Nanobody design against a bacterial metallopeptidase family protein

Target, a metallopeptidase family protein from bacteria: MPHPKLLRLAETEVERARGQLPEEVRAASEECLVTYEDIEDALEEDDELPDDLLGLFEGYNRMDPLPAGPADMPRIRLFLDNLWDYASGDEHQYRKEVRVTWLHELGHYLGWGEEEIEALGLG

Starting nanobody, numbered sequentially along the chain: EVQLVESGGGVVQPGGSLRLSCVASRIIVGEKLMAWYRQTPGNQRDWLATITSGGRLNYADSVKGRFTVSRDNAKNTVYLQMNSLRPEDTALYYCRDLLSGYWGQGTLVTVSS

Computed backbone of the complex, before any changes:
Amino acid sequence: MPHPKLLRLAETEVERARGQLPEEVRAASEECLVTYEDIEDALEEDDELPDDLLGLFEGYNRMDPLPAGPADMPRIRLFLDNLWDYASGDEHQYRKEVRVTWLHELGHYLGWGEEEIEALGLG
Amino acid sequence: EVQLVESGGGVVQPGGSLRLSCVASRIIVGEKLMAWYRQTPGNQRDWLATITSGGRLNYADSVKGRFTVSRDNAKNTVYLQMNSLRPEDTALYYCRDLLSGYWGQGTLVTVSS
């Protein structure tokens, strides 16, 4: 389970970044669940995951045909322990990496390339 | 269903100008995130510019200062004004409704002496 402070910082940063999106993109982003995790817990469920993941998009993206079923609902997983380590324990850098990672994974949900994400100017 | 029809392409000399139009049906362009792309043979489509429902504009560095996006909501049309055209701007130009993923058919721009 993530550390409570890291969880609060990540949730706050994701909601702040979502609020800065253009309205039509913000509405689309709400279709995609966000989960805040520790990589150690994720590896217990799936040991084939890379142990240094910062984030991961799972499920069908908006450009796909109809979803295969409820178990494939789109979600963005954020690995807060890895994000904290990547930020070298700096709170400012941690918030930035949470934001950057969430936006890149949102791009996968939207079916966008790197240029479309960068065009949002949030990064 | 949704239709996006680009027009205004043609042959122009270097340094010239063209204005492309994208007329939409069954969507309201003023409510959408609309974009222009171009594609040269053998390459992926490159993003050029975006206009949001609120009118915010963003441009790729390769066209910033030379290309301008605008729209006319009364005509349900998005425009791409292209100035100071160069031979490397020769491409098939597309408009796109970014969130729905719909593409137009494209309009060819050739910049040649």

All structures and binding outcomes described here come from computation, not measurement.

Round 1. What does L33Y do in the nanobody's CDR1, where leucine rests against target E24 and W112? Prediction: A loss relative to the starting design, which stays the parent. The model cannot place the variant with confidence. Tyrosine's rigid, hydroxyl-bearing ring may be too large for the space that leucine fills.

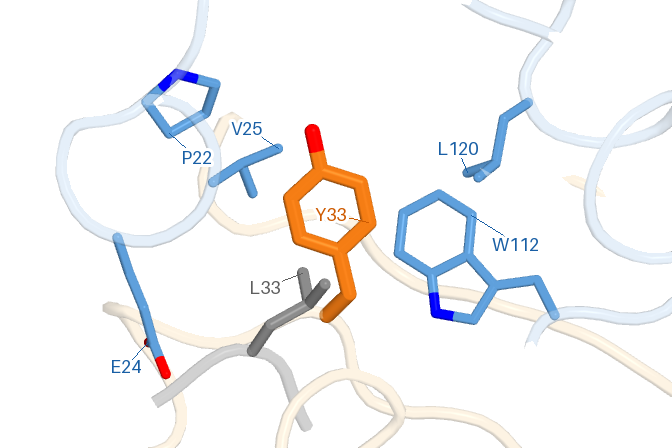
Close-up of L33Y with the old side chain in gray, the new one in orange, and target residues P22, E24, V25, W112 and L120 in blue. Here and below, any dashes link polar atoms that lie close in one sampled model; a bond that most other predictions lack is treated as absent in the text.

Round 2. How does the nanobody fare with I28N/N58F/L98F? Its I28 (CDR1) has no lasting target contact, N58 (CDR2) lies against target A119 and hydrogen-bonds to its backbone, and L98 (CDR3) leans on target W112. Prediction: The combination comes out ahead and becomes the parent. N28 also makes no regular contact, F58 covers target P22, A119 and L120, and F98 meets target E24, V25, A28, L110 and W112. The pose shifts: binder L33 leaves W112, and binder D61 forms a backbone hydrogen bond with target E115, though this brings like charges close. Wider nonpolar contact may explain the gain, but no single change can be credited.

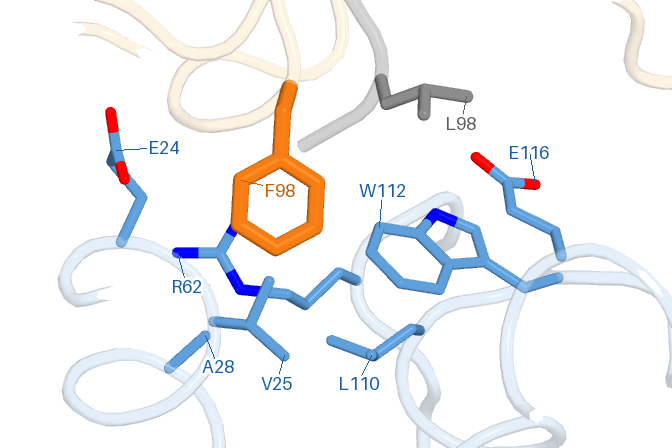
Close-up of L98F with target E24, V25, A28, R62, L110, W112 and E116.

Round 3. What follows from T52H in CDR2, where threonine only grazes target P22 and E24? Prediction: A large loss, with no reliable placement on the target. Such light contacts do not explain it, though there may be too little room for a histidine ring.

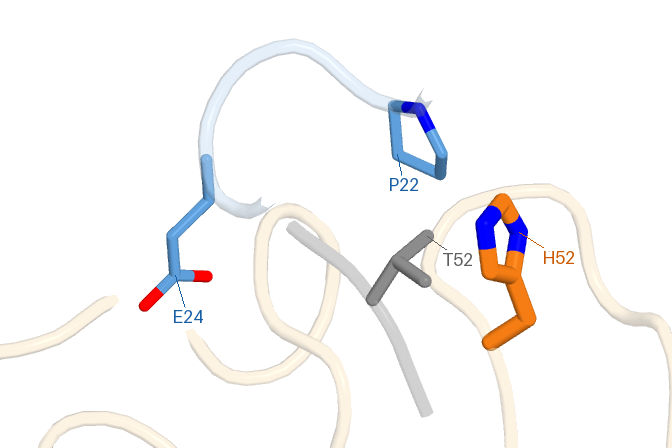
Close-up of T52H with target P22 and E24.

Round 4. Binder L33 now lies against target E24. What is the effect of L33N? Prediction: The change is strongly deleterious, and the binding pose becomes uncertain. Asparagine is close to leucine in size but carries a polar amide, so the position probably needs nonpolar character as well as a suitable shape.

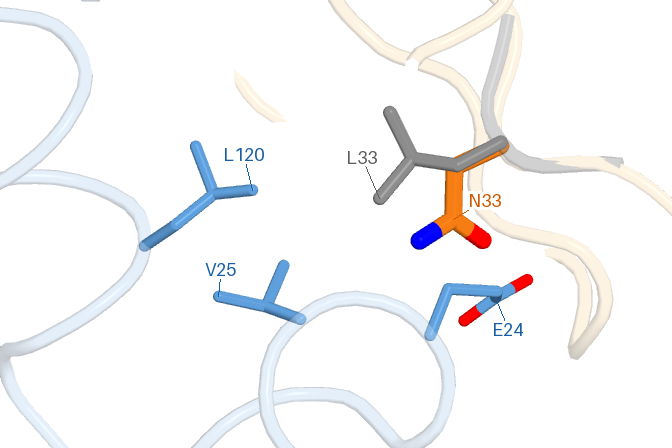
Close-up of L33N, overlaid on the parent's pose, with target E24, V25 and L120.

Round 5. In CDR3, R96 sits against target M63. How does R96L compare with the parent? Prediction: It falls far behind and has no convincing docked position. Leucine might seem a natural partner for methionine, but it lacks arginine's reach and charge. Either could matter, and the contact alone does not say which.

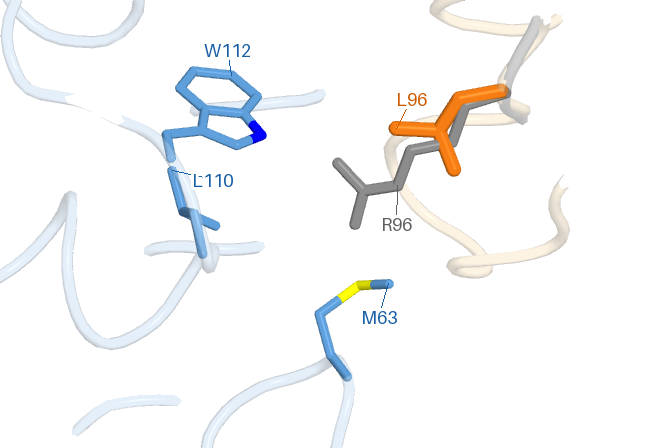
Close-up of R96L, overlaid on the parent's pose, with target M63, L110 and W112.

Round 6. What happens with L33A, at the CDR1 leucine that touches target E24? Prediction: This change is very damaging, leaving the model unsure where the nanobody sits. Alanine is nonpolar but much shorter, and probably leaves a gap. Together with the tyrosine and asparagine results, this suggests that both size and chemistry matter here.

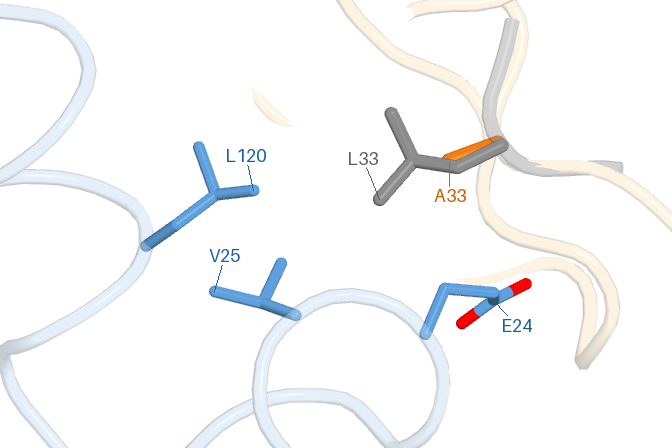
Close-up of L33A, overlaid on the parent's pose, with target E24, V25 and L120.

Round 7. The ring of binder F58 covers target P22, A119 and L120. What does F58D bring? Prediction: A large loss, and no trustworthy model of the complex. Aspartate would put a short, charged group on a nonpolar patch, and the target's acidic residues around this site probably make a negative charge less welcome still.

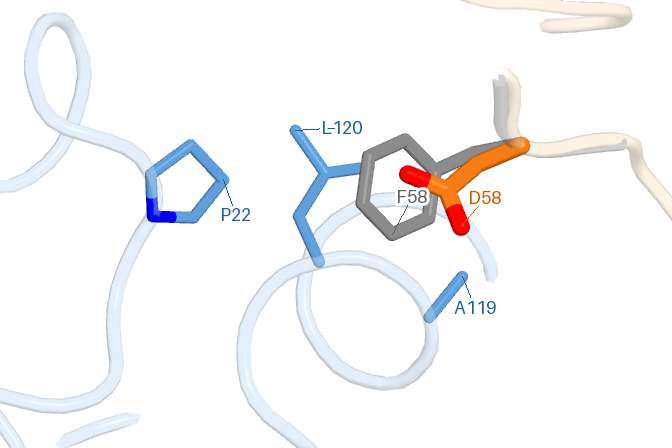
Close-up of F58D, overlaid on the parent's pose, with target P22, A119 and L120.

Round 8. How does L99Y fare in CDR3, where the leucine has a backbone hydrogen bond with target R62? Prediction: The variant comes out well behind, without a settled pose. Tyrosine could in principle make the same backbone bond, so the cause is unclear. Its bulk may push the loop out of position.

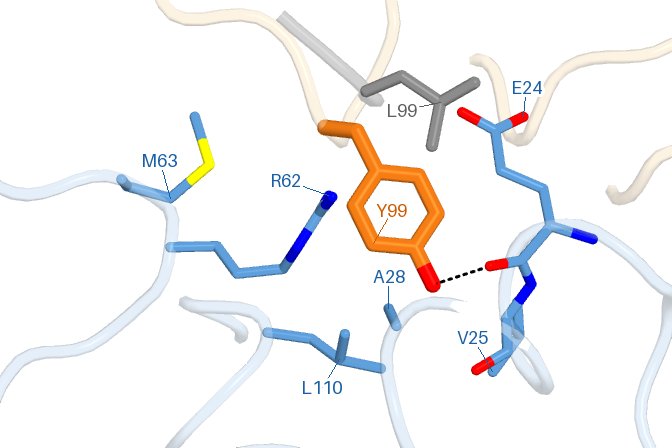
Close-up of L99Y with target E24, V25, A28, R62, M63 and L110.

Round 9. In CDR2, S53 hydrogen-bonds to target E24 through both backbone and side chain. What is the effect of S53G? Prediction: The change is beneficial, and the variant becomes the parent. G53 keeps the backbone bond to E24, and binder T50 now touches target L120. The serine hydroxyl appears dispensable, perhaps because glycine's flexibility lets the loop settle more comfortably against the target.

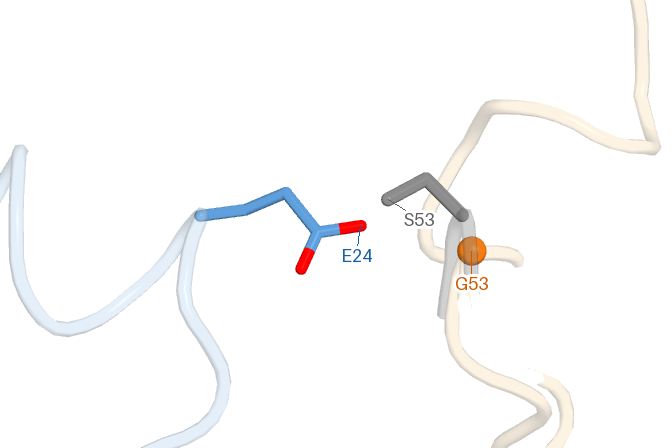
Close-up of S53G with target E24.

Round 10. In this parent, binder L33 has a backbone hydrogen bond with target E24. What does L33F do? Prediction: It is highly deleterious, and no dependable pose emerges. Phenylalanine lacks tyrosine's hydroxyl yet also loses, which points to the size or flat shape of the ring as the likely difficulty.

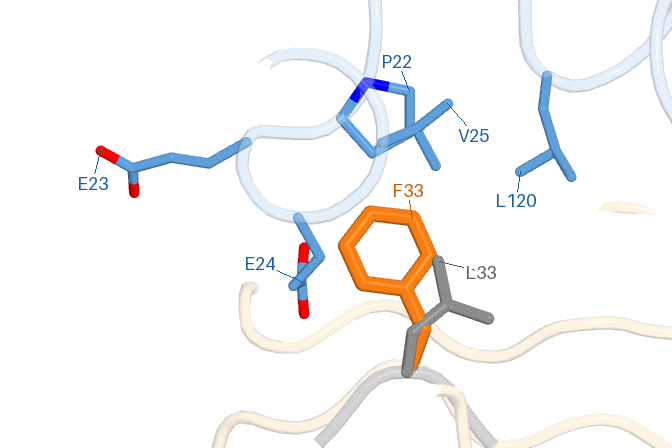
Close-up of L33F, overlaid on the parent's pose, with target P22, E23, E24, V25 and L120.

Round 11. What comes of F58N, which returns the starting residue to a CDR2 position where phenylalanine rests on target A119 and L120? Prediction: A large loss, with the nanobody's placement in doubt. Asparagine hydrogen-bonded to the A119 backbone in the starting design, but the present parent seems to depend on the ring's nonpolar contact. A residue's value can shift as the rest of the design changes.

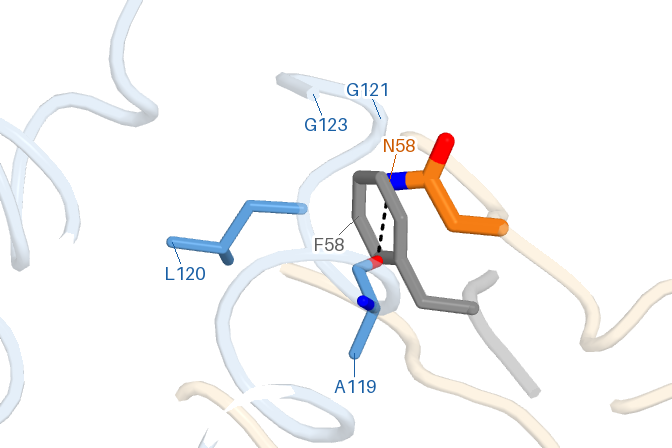
Close-up of F58N with target A119, L120, G121 and G123.

Round 12. In CDR2, R56 just brushes target Q20, L21 and P22. How does R56V compare? Prediction: It finishes far behind the parent, and the model finds no firm pose. Those faint contacts do not account for so large a drop. Arginine's charge may suit this acidic target, or branched valine may disturb the loop.

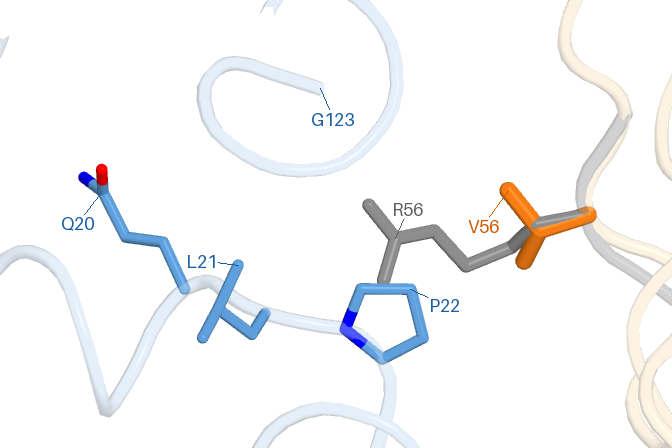
Close-up of R56V, overlaid on the parent's pose, with target Q20, L21, P22 and G123.

Round 13. In CDR3, F98 lies against target E24, A28, R62, L110 and W112. What follows from F98S? Prediction: A large gain, making this variant the parent. S98 still touches W112, forms a backbone hydrogen bond with it, and also hydrogen-bonds to target E116. Binder L33 loses its backbone bond to E24 but now reaches target W112 and L120, and binder W47 also meets L120. Removing the ring probably lets the surfaces seat more closely, while the small hydroxyl finds a partner in the glutamate.

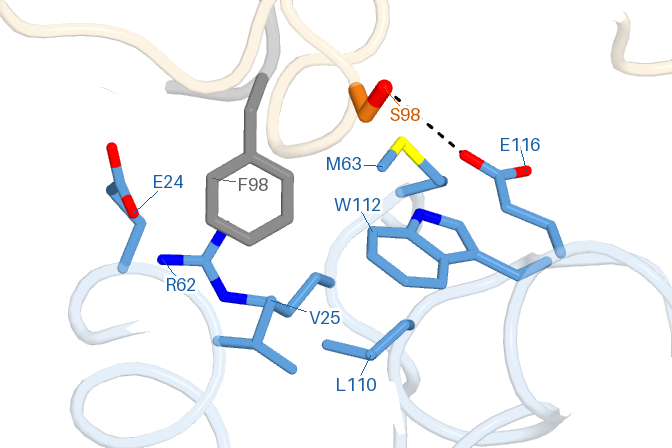
Close-up of F98S with target E24, V25, R62, M63, L110, W112 and E116.

Round 14. Binder S98 touches target W112 and has hydrogen bonds with W112 and E116. What does S98I do? Prediction: The change is severely damaging, and the pose is no longer well defined. Isoleucine has no hydroxyl to offer E116. Since leucine and phenylalanine both docked here in earlier designs, its branching next to the backbone may be a further problem.

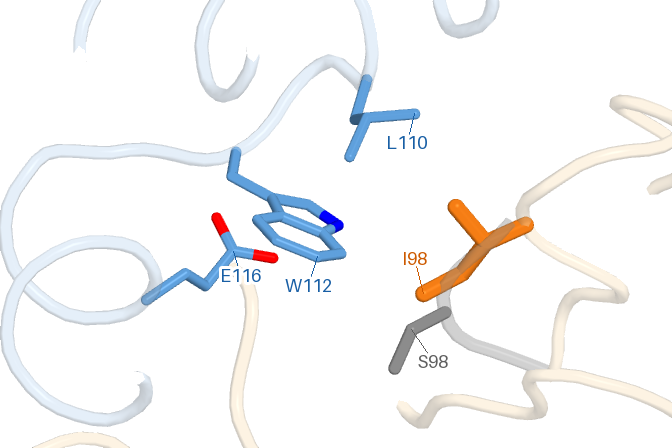
Close-up of S98I with target L110, W112 and E116.

Round 15. How does F58K/S98I/G101L fare? Binder F58 covers target P22, A119 and L120, S98 bonds with target W112 and E116, and G101 in CDR3 lightly touches target M63. Prediction: The trio comes out far behind and cannot be docked with confidence. S98I alone already gives a large predicted loss, so little can be learned about the other two changes, although lysine seems a poor match for the nonpolar patch under position 58.

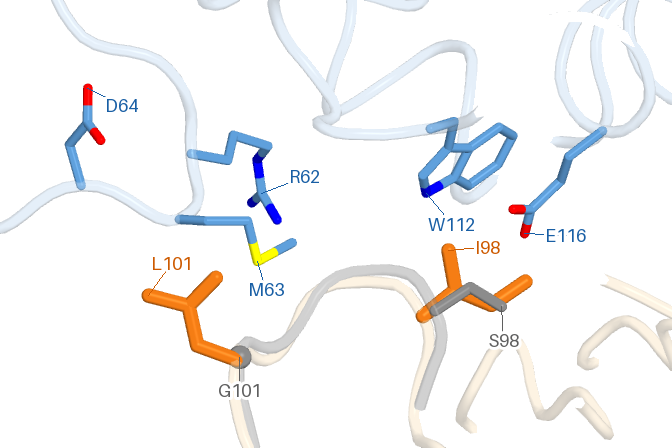
Close-up of S98I and G101L, overlaid on the parent's pose, with target R62, M63, D64, W112 and E116.

Round 16. What is the effect of L33F/R96K/L99Q? Binder L33 nestles against target E24, V25, W112 and L120, and R96 skims target M63. Binder L99 rests on E24 and W112 and has a backbone hydrogen bond with target R62. Prediction: A large loss, with no credible pose. L33F was damaging by itself in an earlier parent and may be enough to explain it. Glutamine would also make the contact with W112 more polar, but the effects of R96K and L99Q cannot be separated out.

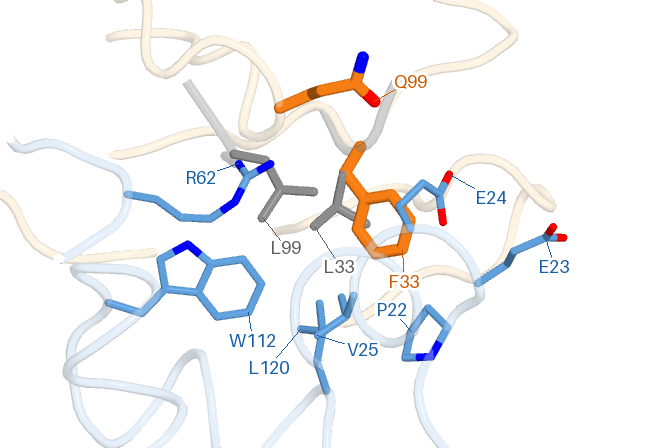
Close-up of L33F and L99Q, overlaid on the parent's pose, with target P22, E23, E24, V25, R62, W112 and L120.

The best design overall is the one from round 13, which differs from the start by I28N/S53G/N58F/L98S. It comes out far ahead of the starting nanobody in the prediction, and its interface is modelled with confidence.

Final nanobody: EVQLVESGGGVVQPGGSLRLSCVASRINVGEKLMAWYRQTPGNQRDWLATITGGGRLFYADSVKGRFTVSRDNAKNTVYLQMNSLRPEDTALYYCRDSLSGYWGQGTLVTVSS

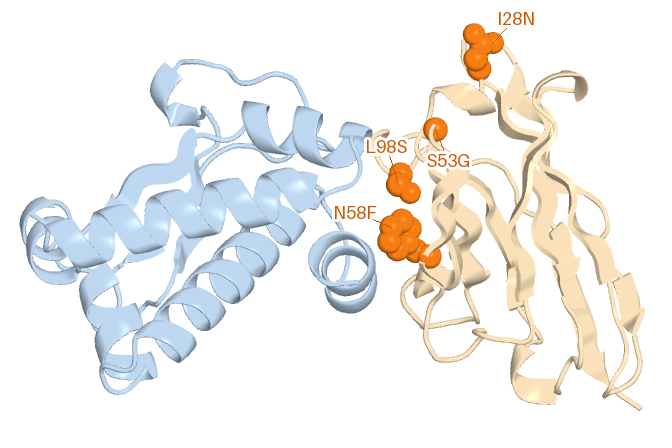
The whole final complex, with the target in pale blue, the nanobody in pale orange, and side chains that differ from the start as orange spheres.

What does this target want from a binder? The predictions favor well-fitted nonpolar side chains over target P22, V25, W112, A119 and L120, with hydrogen bonds to the neighboring E24, R62 and E116. Binder position 33 is best served by leucine, and position 58 by phenylalanine lying across P22, A119 and L120. Position 98 favors serine, small enough to sit by W112 and able to bond with E116. Glycine suffices at 53, where the backbone holds E24, and L99 pairs contact on W112 with a backbone bond to R62. The framework takes part too, although it was never varied: Y37 bonds with target E116, and W47 spreads over E115, E116, A119 and L120.

The predictions disfavor aromatic, polar or very small residues at 33, aspartate or asparagine at 58, phenylalanine or isoleucine in place of serine at 98, and bulky rings at 52 and 99. They also favor keeping R56 and R96, whose light contacts give little warning of the predicted cost of replacing them with valine and leucine, respectively.